Researcher: The target is a pentatricopeptide repeat-containing protein from the 50 kb inversion clade, possibly just one domain of it: MHGLGSGASIITFLKACKSSEQLKQVHASIIYRGLEQDQFLISLFIPLSHTLSTLSYTSSVFLRVLTPSTFLWNTLIKSHCHNNCFSQTLTVFARMKAHGVLPDTFTYPSVIKAYCTTCMLRKGKSLHGSAFRCGVHRDLYVATSLVNMYGKFEHIADARRVFDGMSKRSVVS

The starting binder is a nanobody, numbered sequentially along its chain: QVQLVESGGGLVQPGRSLRLSCAASGYSIKDLIMAWYRQAPGKQRELVASIDFEGDADYADSVKGRFTISRDNGKNTVYLQMNSLKPEDTAVYYCNVAGSDYWGQGTQVTVSS

In silico complex, binder last:
Amino acid sequence: MHGLGSGASIITFLKACKSSEQLKQVHASIIYRGLEQDQFLISLFIPLSHTLSTLSYTSSVFLRVLTPSTFLWNTLIKSHCHNNCFSQTLTVFARMKAHGVLPDTFTYPSVIKAYCTTCMLRKGKSLHGSAFRCGVHRDLYVATSLVNMYGKFEHIADARRVFDGMSKRSVVS
Amino acid sequence: QVQLVESGGGLVQPGRSLRLSCAASGYSIKDLIMAWYRQAPGKQRELVASIDFEGDADYADSVKGRFTISRDNGKNTVYLQMNSLKPEDTAVYYCNVAGSDYWGQGTQVTVSS
């Protein structure tokens, strides 16, 4: 494989990108240079594509990655959640699990927020159980997300138990 | 732009049943989480039931066991089956994409002897 293009120039173009037309030109350059499987480049592309283009286009770019890492799955989940696409956040999470990719501390805050906002209490409680079994339920961001969820659902005792179990270093929640 | 039209409300006696429908147009609901809400006079709008794209449902405690939310993606429609109706169920019922701030006219349900 001779003459691999520098990812640095693509990163520069991504940082300067301000329109869907520019985004499509950068995407064409990624394809032309054979970089569609460079998951770091795709991880920079996803949030930008969400801003400048459509959900459908962003999803299609992700789907072309043959073996997405946990990091890339989390990138898509976080991007959907930040753009208030909560149903799609949960759809991607379901696909992540179906592909056998285990959620981690970077997965849970977005998914808990999505279940909270879409009013899926039983699914949110199931995530709490999953976080506990994985030993990540005391991570600051995971715990804060759980407190917020239980508070919104008016499950005050559950919110209090999570809050009381949090590190005393946290003043949020 | 999503258009959701609620129907099936009416005046019924306590203990009777009603089925509410929510027909969507403008785009597909198949990948969306859908919900029914209600607002009684002088009260805040509250969640009644929600259903995800896999068909898993969640209910407010006050309606659990009496109400059933369902979806028919082929008809692009969400339903709320309301059994054993009580005067406390009297409200305007709204269908929405869960988490949306857009609200239509809703459908009135009145439970009175």

Modeller: All the structures and binding outcomes here come from computation, and none is a measurement.

Researcher: In the first round, do p.Ser50Glu and p.Phe53Leu, both in CDR2, compromise binding relative to the starting design, our reference?

Modeller: Yes, they are predicted to compromise it. In the reference, binder Ser50 hydrogen-bonds to the backbone of target Cys119, in a loop, while Phe53 rests against the target's helical Leu90 and Thr91. The variant has no reliable placement. Glutamate adds length and charge, and leucine removes a flat ring, so either could be responsible.

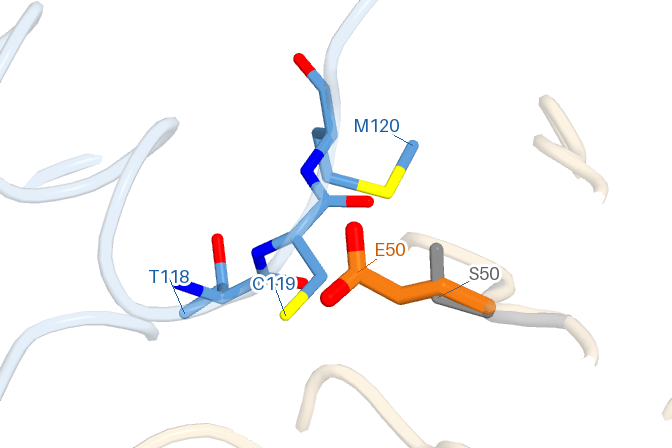
The p.Ser50Glu substitution, overlaid on the earlier pose near Thr118, Cys119 and Met120, with the old side chain gray, the new one orange and target residues blue. These views use one predicted model apiece and draw its polar contacts as dashes; only those that persist from model to model count as bonds in the text.

Researcher: How should a variant with p.Leu32Gln in CDR1 and p.Asp58Trp in CDR2 rank against the reference?

Modeller: Below it in predicted binding, with no dependable pose. Binder Leu32 only grazes target Ser87 and Gln88, but Asp58 lies along target Met120, Leu121 and Arg122 and hydrogen-bonds to the backbone of the latter two. Tryptophan cannot accept hydrogen bonds as a carboxylate does, which makes it a plausible cause, though the pair prevents a firm attribution.

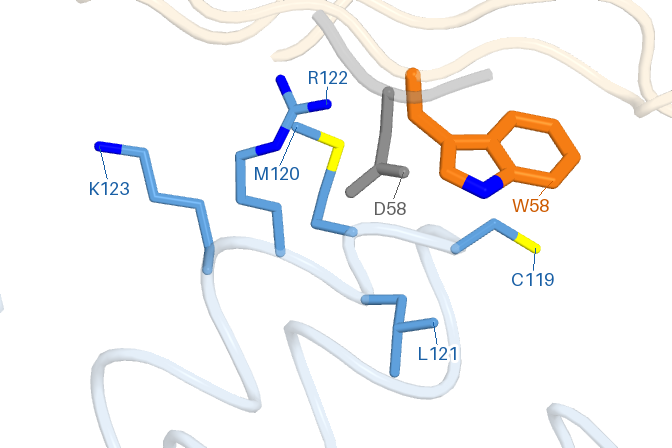
The p.Asp58Trp substitution beside target residues Cys119 to Lys123.

Researcher: Is the p.Ile33Gln variant, in CDR1, a stronger binder than the reference?

Modeller: No, it is predicted to be weaker. Binder Ile33 hydrogen-bonds through its backbone to target Ser87 and sits against target Thr118 and Met120. With glutamine, the binder's position becomes uncertain. I infer that this largely nonpolar patch suits a compact hydrocarbon better than a flexible amide.

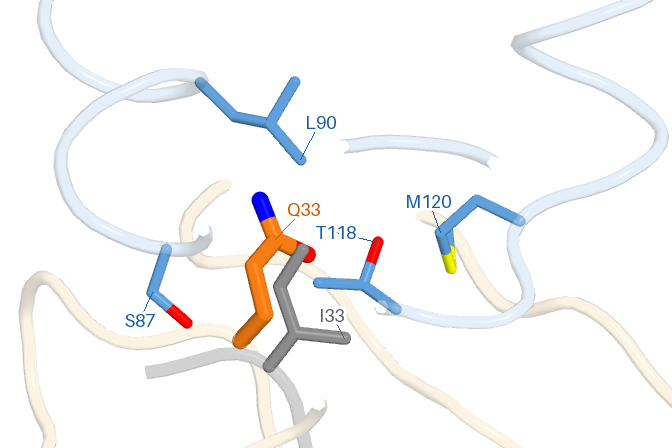
The p.Ile33Gln substitution among target Ser87, Leu90, Thr118 and Met120.

Researcher: How does p.Phe53Ala look for binding?

Modeller: Poor: predicted binding deteriorates, and no clear pose emerges. Alanine's methyl group probably cannot cover target Leu90 and Thr91 as the ring does. With only one substitution this round, the loss traces to binder position 53.

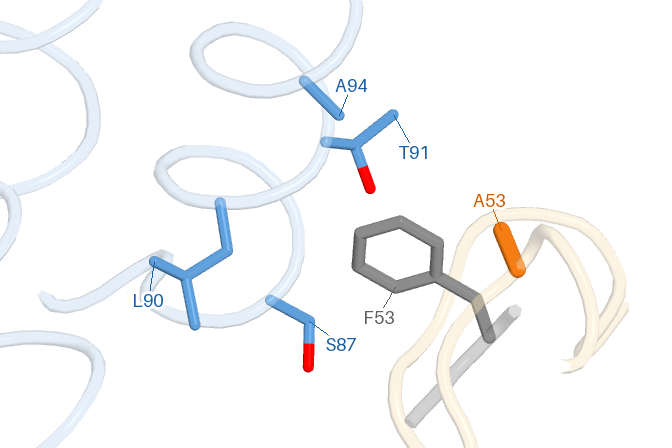
The p.Phe53Ala substitution facing target Ser87, Leu90, Thr91 and Ala94.

Researcher: After p.Glu54Asp in CDR2, does binding go down?

Modeller: Yes, the prediction goes down. Binder Glu54 forms a salt bridge with target Lys123, as do binder Asp52 and Asp56. Aspartate keeps the charge but is a methylene shorter, and the variant cannot be placed with confidence. Reach may therefore matter here as well as charge.

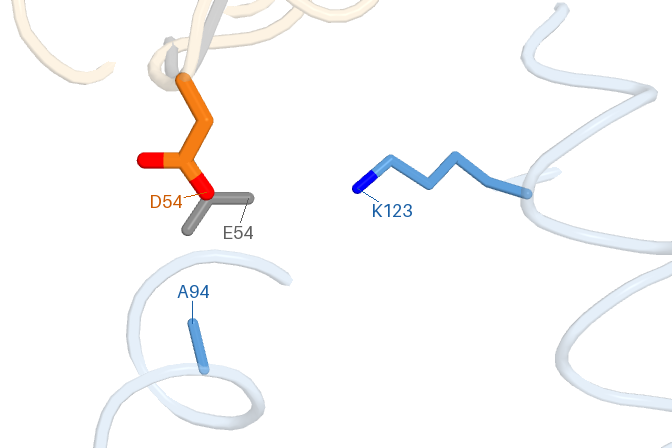
The p.Glu54Asp substitution near target Ala94 and Lys123.

Researcher: Imagine a binder differing from the reference only by p.Gly99Leu, in CDR3. How would its affinity compare?

Modeller: Its expected affinity is lower. Binder Gly99 just brushes target Thr117, and with leucine there is no trustworthy pose. The light contact doesn't explain the loss, but there may be little room for a side chain, or the loop may need glycine's backbone freedom.

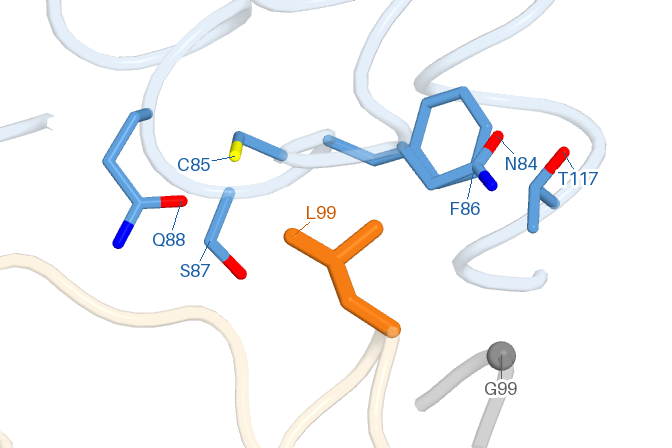
The p.Gly99Leu substitution near target Asn84 to Gln88 and Thr117.

Researcher: Does p.Leu32Phe compromise binding?

Modeller: No, it is a predicted improvement. Where leucine only skims target Ser87 and Gln88, phenylalanine settles against Ser87. Its broad, rigid ring seems to make better use of this helix surface. This variant becomes the reference.

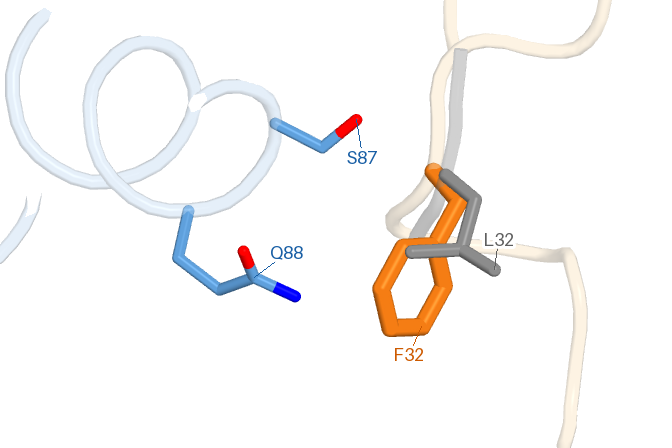
The p.Leu32Phe substitution beside target Ser87 and Gln88.

Researcher: Where should p.Ser50Tyr with p.Asp56Gln, both in CDR2, rank against the new reference?

Modeller: Far below it in predicted binding, without a credible pose. Tyrosine puts a large ring where the small binder Ser50 bonds to the backbone of target Cys119. Glutamine removes the charge of binder Asp56, which lies against target Lys123 and forms a salt bridge with it. This round cannot separate the effects.

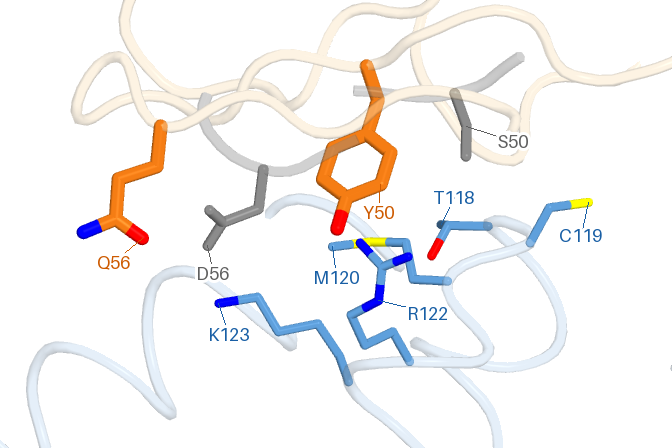
The p.Ser50Tyr and p.Asp56Gln substitutions near target Thr118, Cys119, Met120, Arg122 and Lys123.

Researcher: Is the p.Phe53Ile variant a stronger binder?

Modeller: No, it is modelled as weaker, and its placement is unresolved. Isoleucine is hydrophobic and larger than alanine, yet it also falls short of phenylalanine. The target surface at Leu90 and Thr91 seems to favor the ring's particular shape over a branched chain.

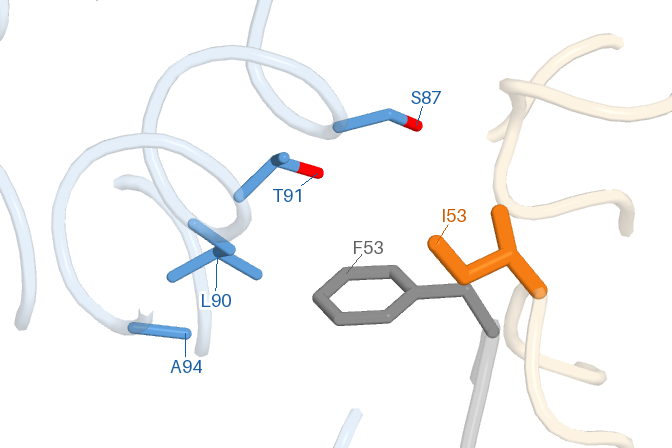
The p.Phe53Ile substitution facing target Ser87, Leu90, Thr91 and Ala94.

Researcher: How does p.Asp56Tyr look?

Modeller: Very poor: computed binding deteriorates sharply. Tyrosine could in principle lie along a lysine side chain, but it cannot replace the salt bridge to target Lys123, and no convincing pose appears. Lost charge, added bulk or both could account for that.

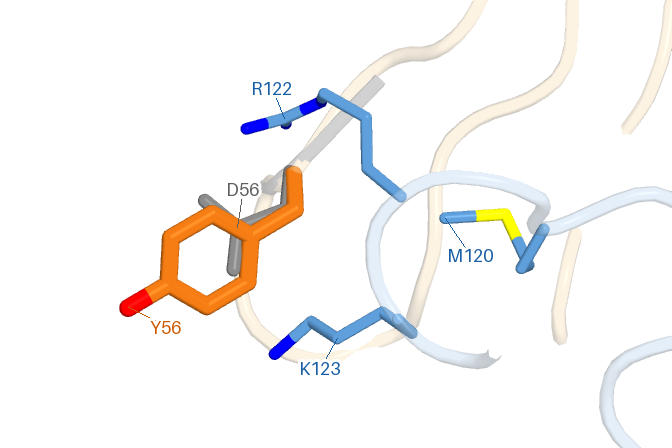
The p.Asp56Tyr substitution, overlaid on the earlier pose near target Met120, Arg122 and Lys123.

Researcher: With p.Phe32Tyr and p.Asp56Tyr together, does binding go down?

Modeller: Yes, it is predicted to fall steeply, again with no settled pose. The first substitution adds a hydroxyl to the ring against target Ser87, and the second removes the charge facing target Lys123. Since p.Asp56Tyr alone gives a large drop, we learn little about Tyr32, except that it provides no rescue.

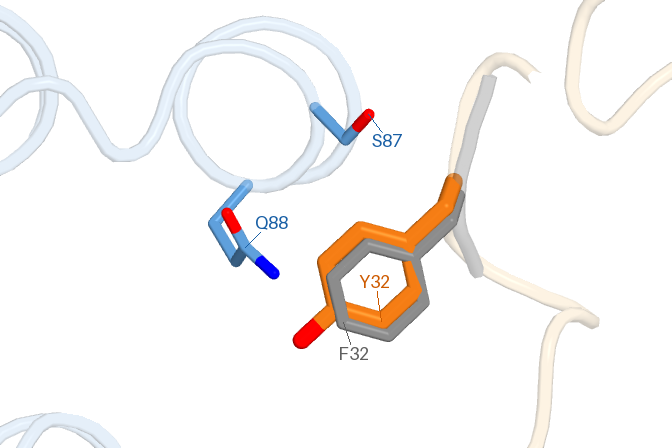
The p.Phe32Tyr substitution, overlaid on the earlier pose beside target Ser87 and Gln88.

Researcher: Suppose the only difference from the reference is p.Ile33Val. How would affinity compare?

Modeller: Predicted affinity is higher. Valine keeps the backbone hydrogen bond to target Ser87 and still nestles against target Thr118 and Met120, so the contacts don't explain the gain. Being a methylene smaller, it may fit more comfortably while retaining the nonpolar, branched character that glutamine lacks. The reference now carries Phe32 and Val33.

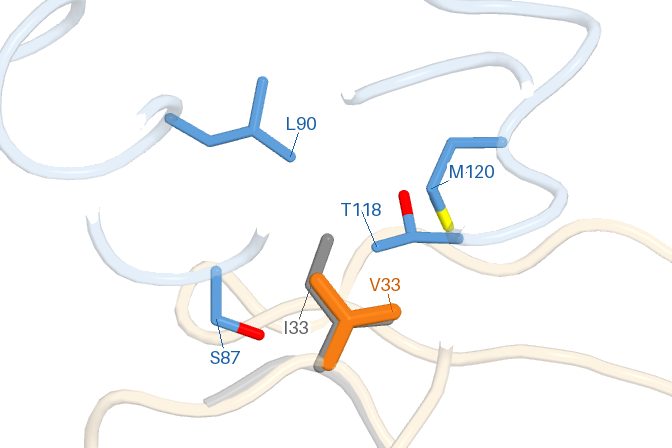
The p.Ile33Val substitution among target Ser87, Leu90, Thr118 and Met120.

Researcher: Does p.Asp56Asn compromise binding?

Modeller: Yes, severely in the prediction, and the pose becomes unreliable. Asparagine is nearly the same size and shape as aspartate but is neutral, so bulk is an unlikely explanation. Together with the glutamine and tyrosine variants, this suggests that binder position 56 needs its negative charge opposite target Lys123.

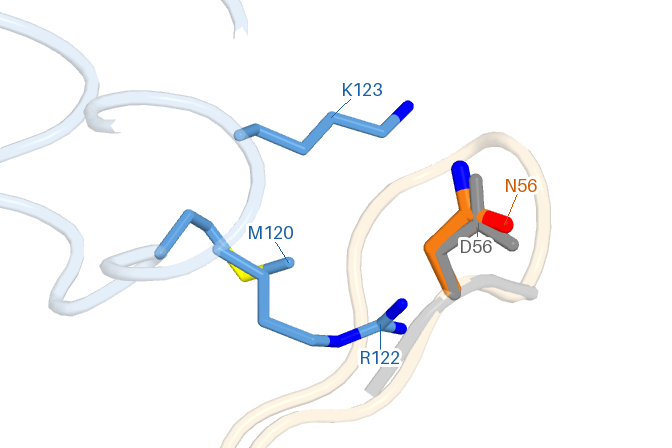
The p.Asp56Asn substitution, overlaid on the earlier pose near target Met120, Arg122 and Lys123.

Researcher: How should p.Phe32Ala with p.Asp58Tyr be ranked?

Modeller: Far below the reference in modelled binding. In the current reference, Phe32 leans on both Ser87 and Gln88 of the target, whereas Ala32 hardly reaches Ser87. Tyr58 gives up aspartate's contact with target Met120, Leu121 and Arg122, including the backbone hydrogen bonds, and only grazes Cys119. The neighboring binder Ala57 also loses its backbone hydrogen bond to target Arg122.

Binder Tyr27 gains a hydrogen bond to target Gln88, apparently too little to compensate. Both substituted sites lose contact, so neither can take all the blame.

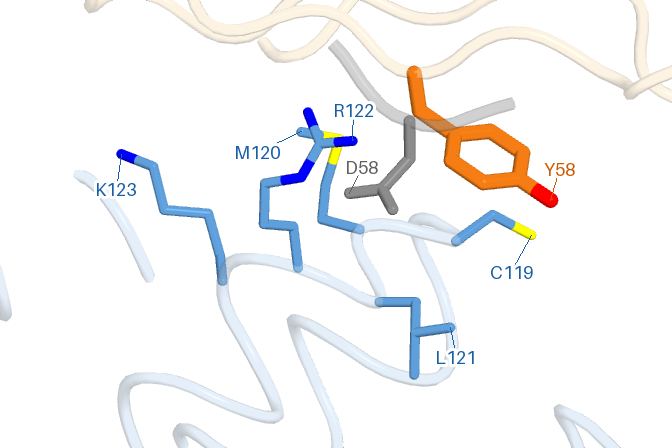
The p.Asp58Tyr substitution beside target residues Cys119 to Lys123.

Researcher: Is the p.Phe53Tyr variant stronger than the reference?

Modeller: No, it is predicted to be much weaker, with no well-defined pose. The ring remains, and only a hydroxyl is added. Near target Leu90 and Thr91, that group may crowd the surface or be buried without a partner. Given the alanine and isoleucine results too, the site appears to want a plain phenyl ring.

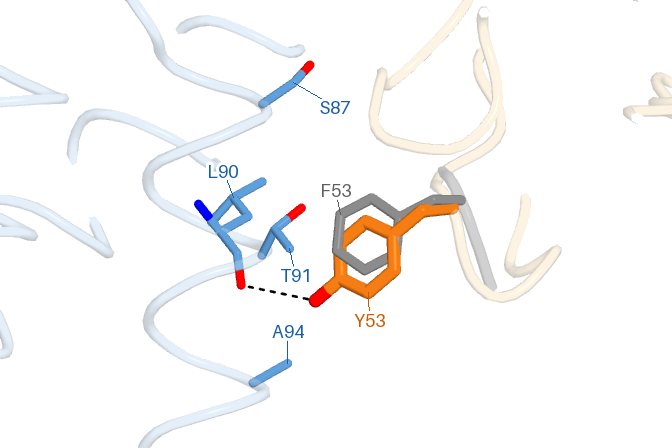
The p.Phe53Tyr substitution facing target Ser87, Leu90, Thr91 and Ala94.

Researcher: How do p.Tyr27Arg in CDR1 and p.Ser100Thr in CDR3 look together?

Modeller: Promising: predicted binding improves. Binder Tyr27 has no consistent target contact in the reference, and Arg27 only brushes target Gln88. Neither serine nor threonine at binder position 100 makes a lasting contact, and Phe32 stops resting on Gln88. These contacts don't account for the gain, and neither substitution can be credited alone. Both go into the reference.

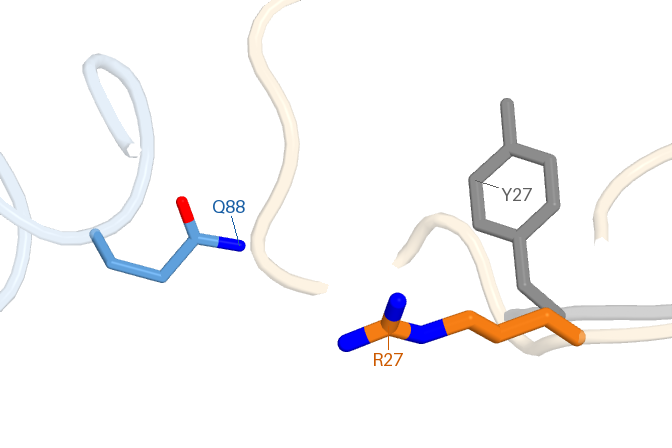
The p.Tyr27Arg substitution near target Gln88.

Researcher: After p.Asp31Thr in CDR1, does binding go down?

Modeller: No, it stays about level in the prediction. Both side chains make only glancing contact with target Ser87 and Thr91. This aspartate has no salt bridge to the target, which may be why its charge seems dispensable when that of Asp56 does not. The reference keeps Asp31.

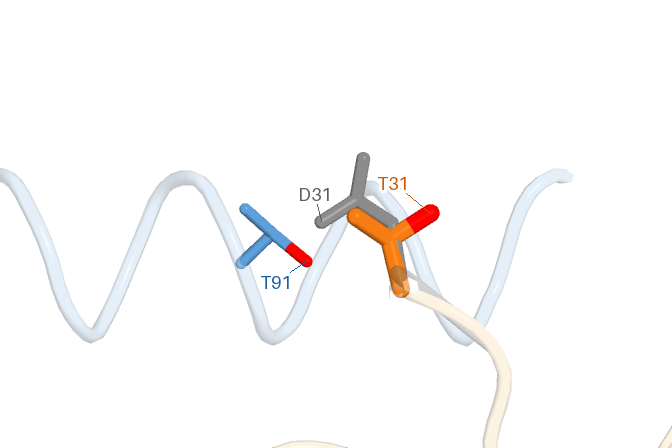
The p.Asp31Thr substitution near target Thr91.

Researcher: Imagine the reference with only p.Gly99Ile added. How would its affinity compare?

Modeller: The expected affinity is much lower. Binder Gly99 now lightly touches target Phe86 and Thr117, and the isoleucine variant has no dependable placement. As with leucine, the likely problem is crowding or a disturbed CDR3 backbone. Even a residue with so little contact can be hard to replace.

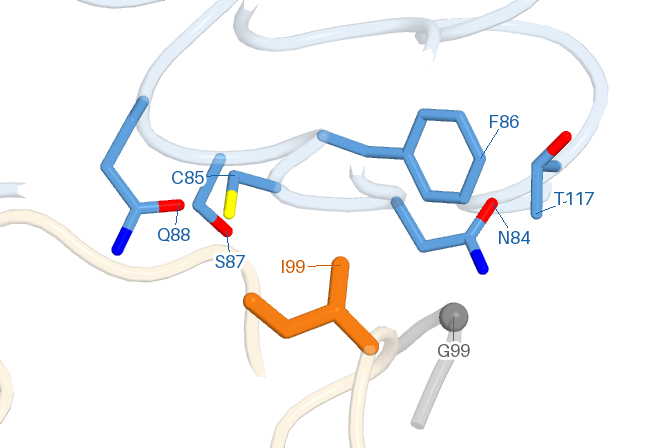
The p.Gly99Ile substitution near target Asn84 to Gln88 and Thr117.

Researcher: Which design is best overall?

Modeller: The one carrying p.Tyr27Arg, p.Leu32Phe, p.Ile33Val and p.Ser100Thr. It is predicted to bind far better than the starting design, and its interface is modelled with confidence.

Its sequence is: QVQLVESGGGLVQPGRSLRLSCAASGRSIKDFVMAWYRQAPGKQRELVASIDFEGDADYADSVKGRFTISRDNGKNTVYLQMNSLKPEDTAVYYCNVAGTDYWGQGTQVTVSS

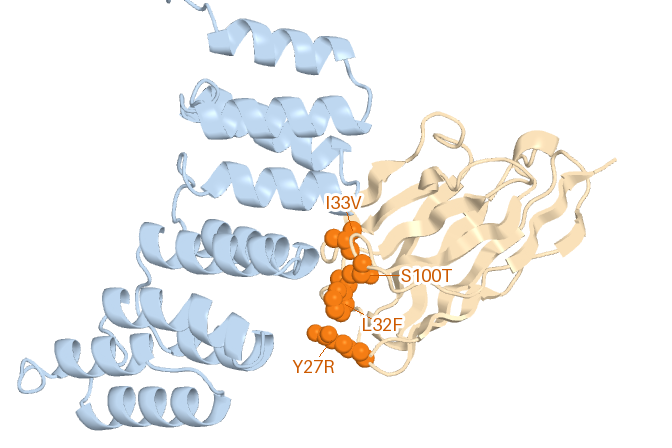
The whole final complex, with the target pale blue, the binder pale orange and the side chains that differ from the start as orange spheres.

Researcher: What does this target want from a binder?

Modeller: The predictions favor keeping CDR2 intact. Binder Asp52, Glu54 and Asp56 form salt bridges with target Lys123, with charge apparently crucial at 56 and length important at 54. Phe53 supplies a plain aromatic ring over target Leu90, Thr91 and Ala94. The small, polar Ser50 and Asp58 hydrogen-bond to the target backbone at Cys119 and at Leu121 and Arg122 respectively, and the backbone of Ala57 bonds to Arg122. Substitutions at 50 and 58 appear only in pairs, so their side-chain requirements are less certain.

In CDR1, the predictions favor phenylalanine at 32 against target Ser87 and a compact valine at 33 against target Thr118 and Met120. Framework Leu47 on target Cys119 and CDR3 Ala98 on target Thr118 complete the interface, though neither is varied here. Arg27 and Thr100 are favored as a pair, and position 31 tolerates threonine.

The predictions weigh against neutralizing Asp56, shortening Glu54, replacing or hydroxylating the ring at 53, putting glutamine at 33, and swapping Gly99 for a bulky branched residue. More tentatively, they also disfavor large side chains at 50 and 58.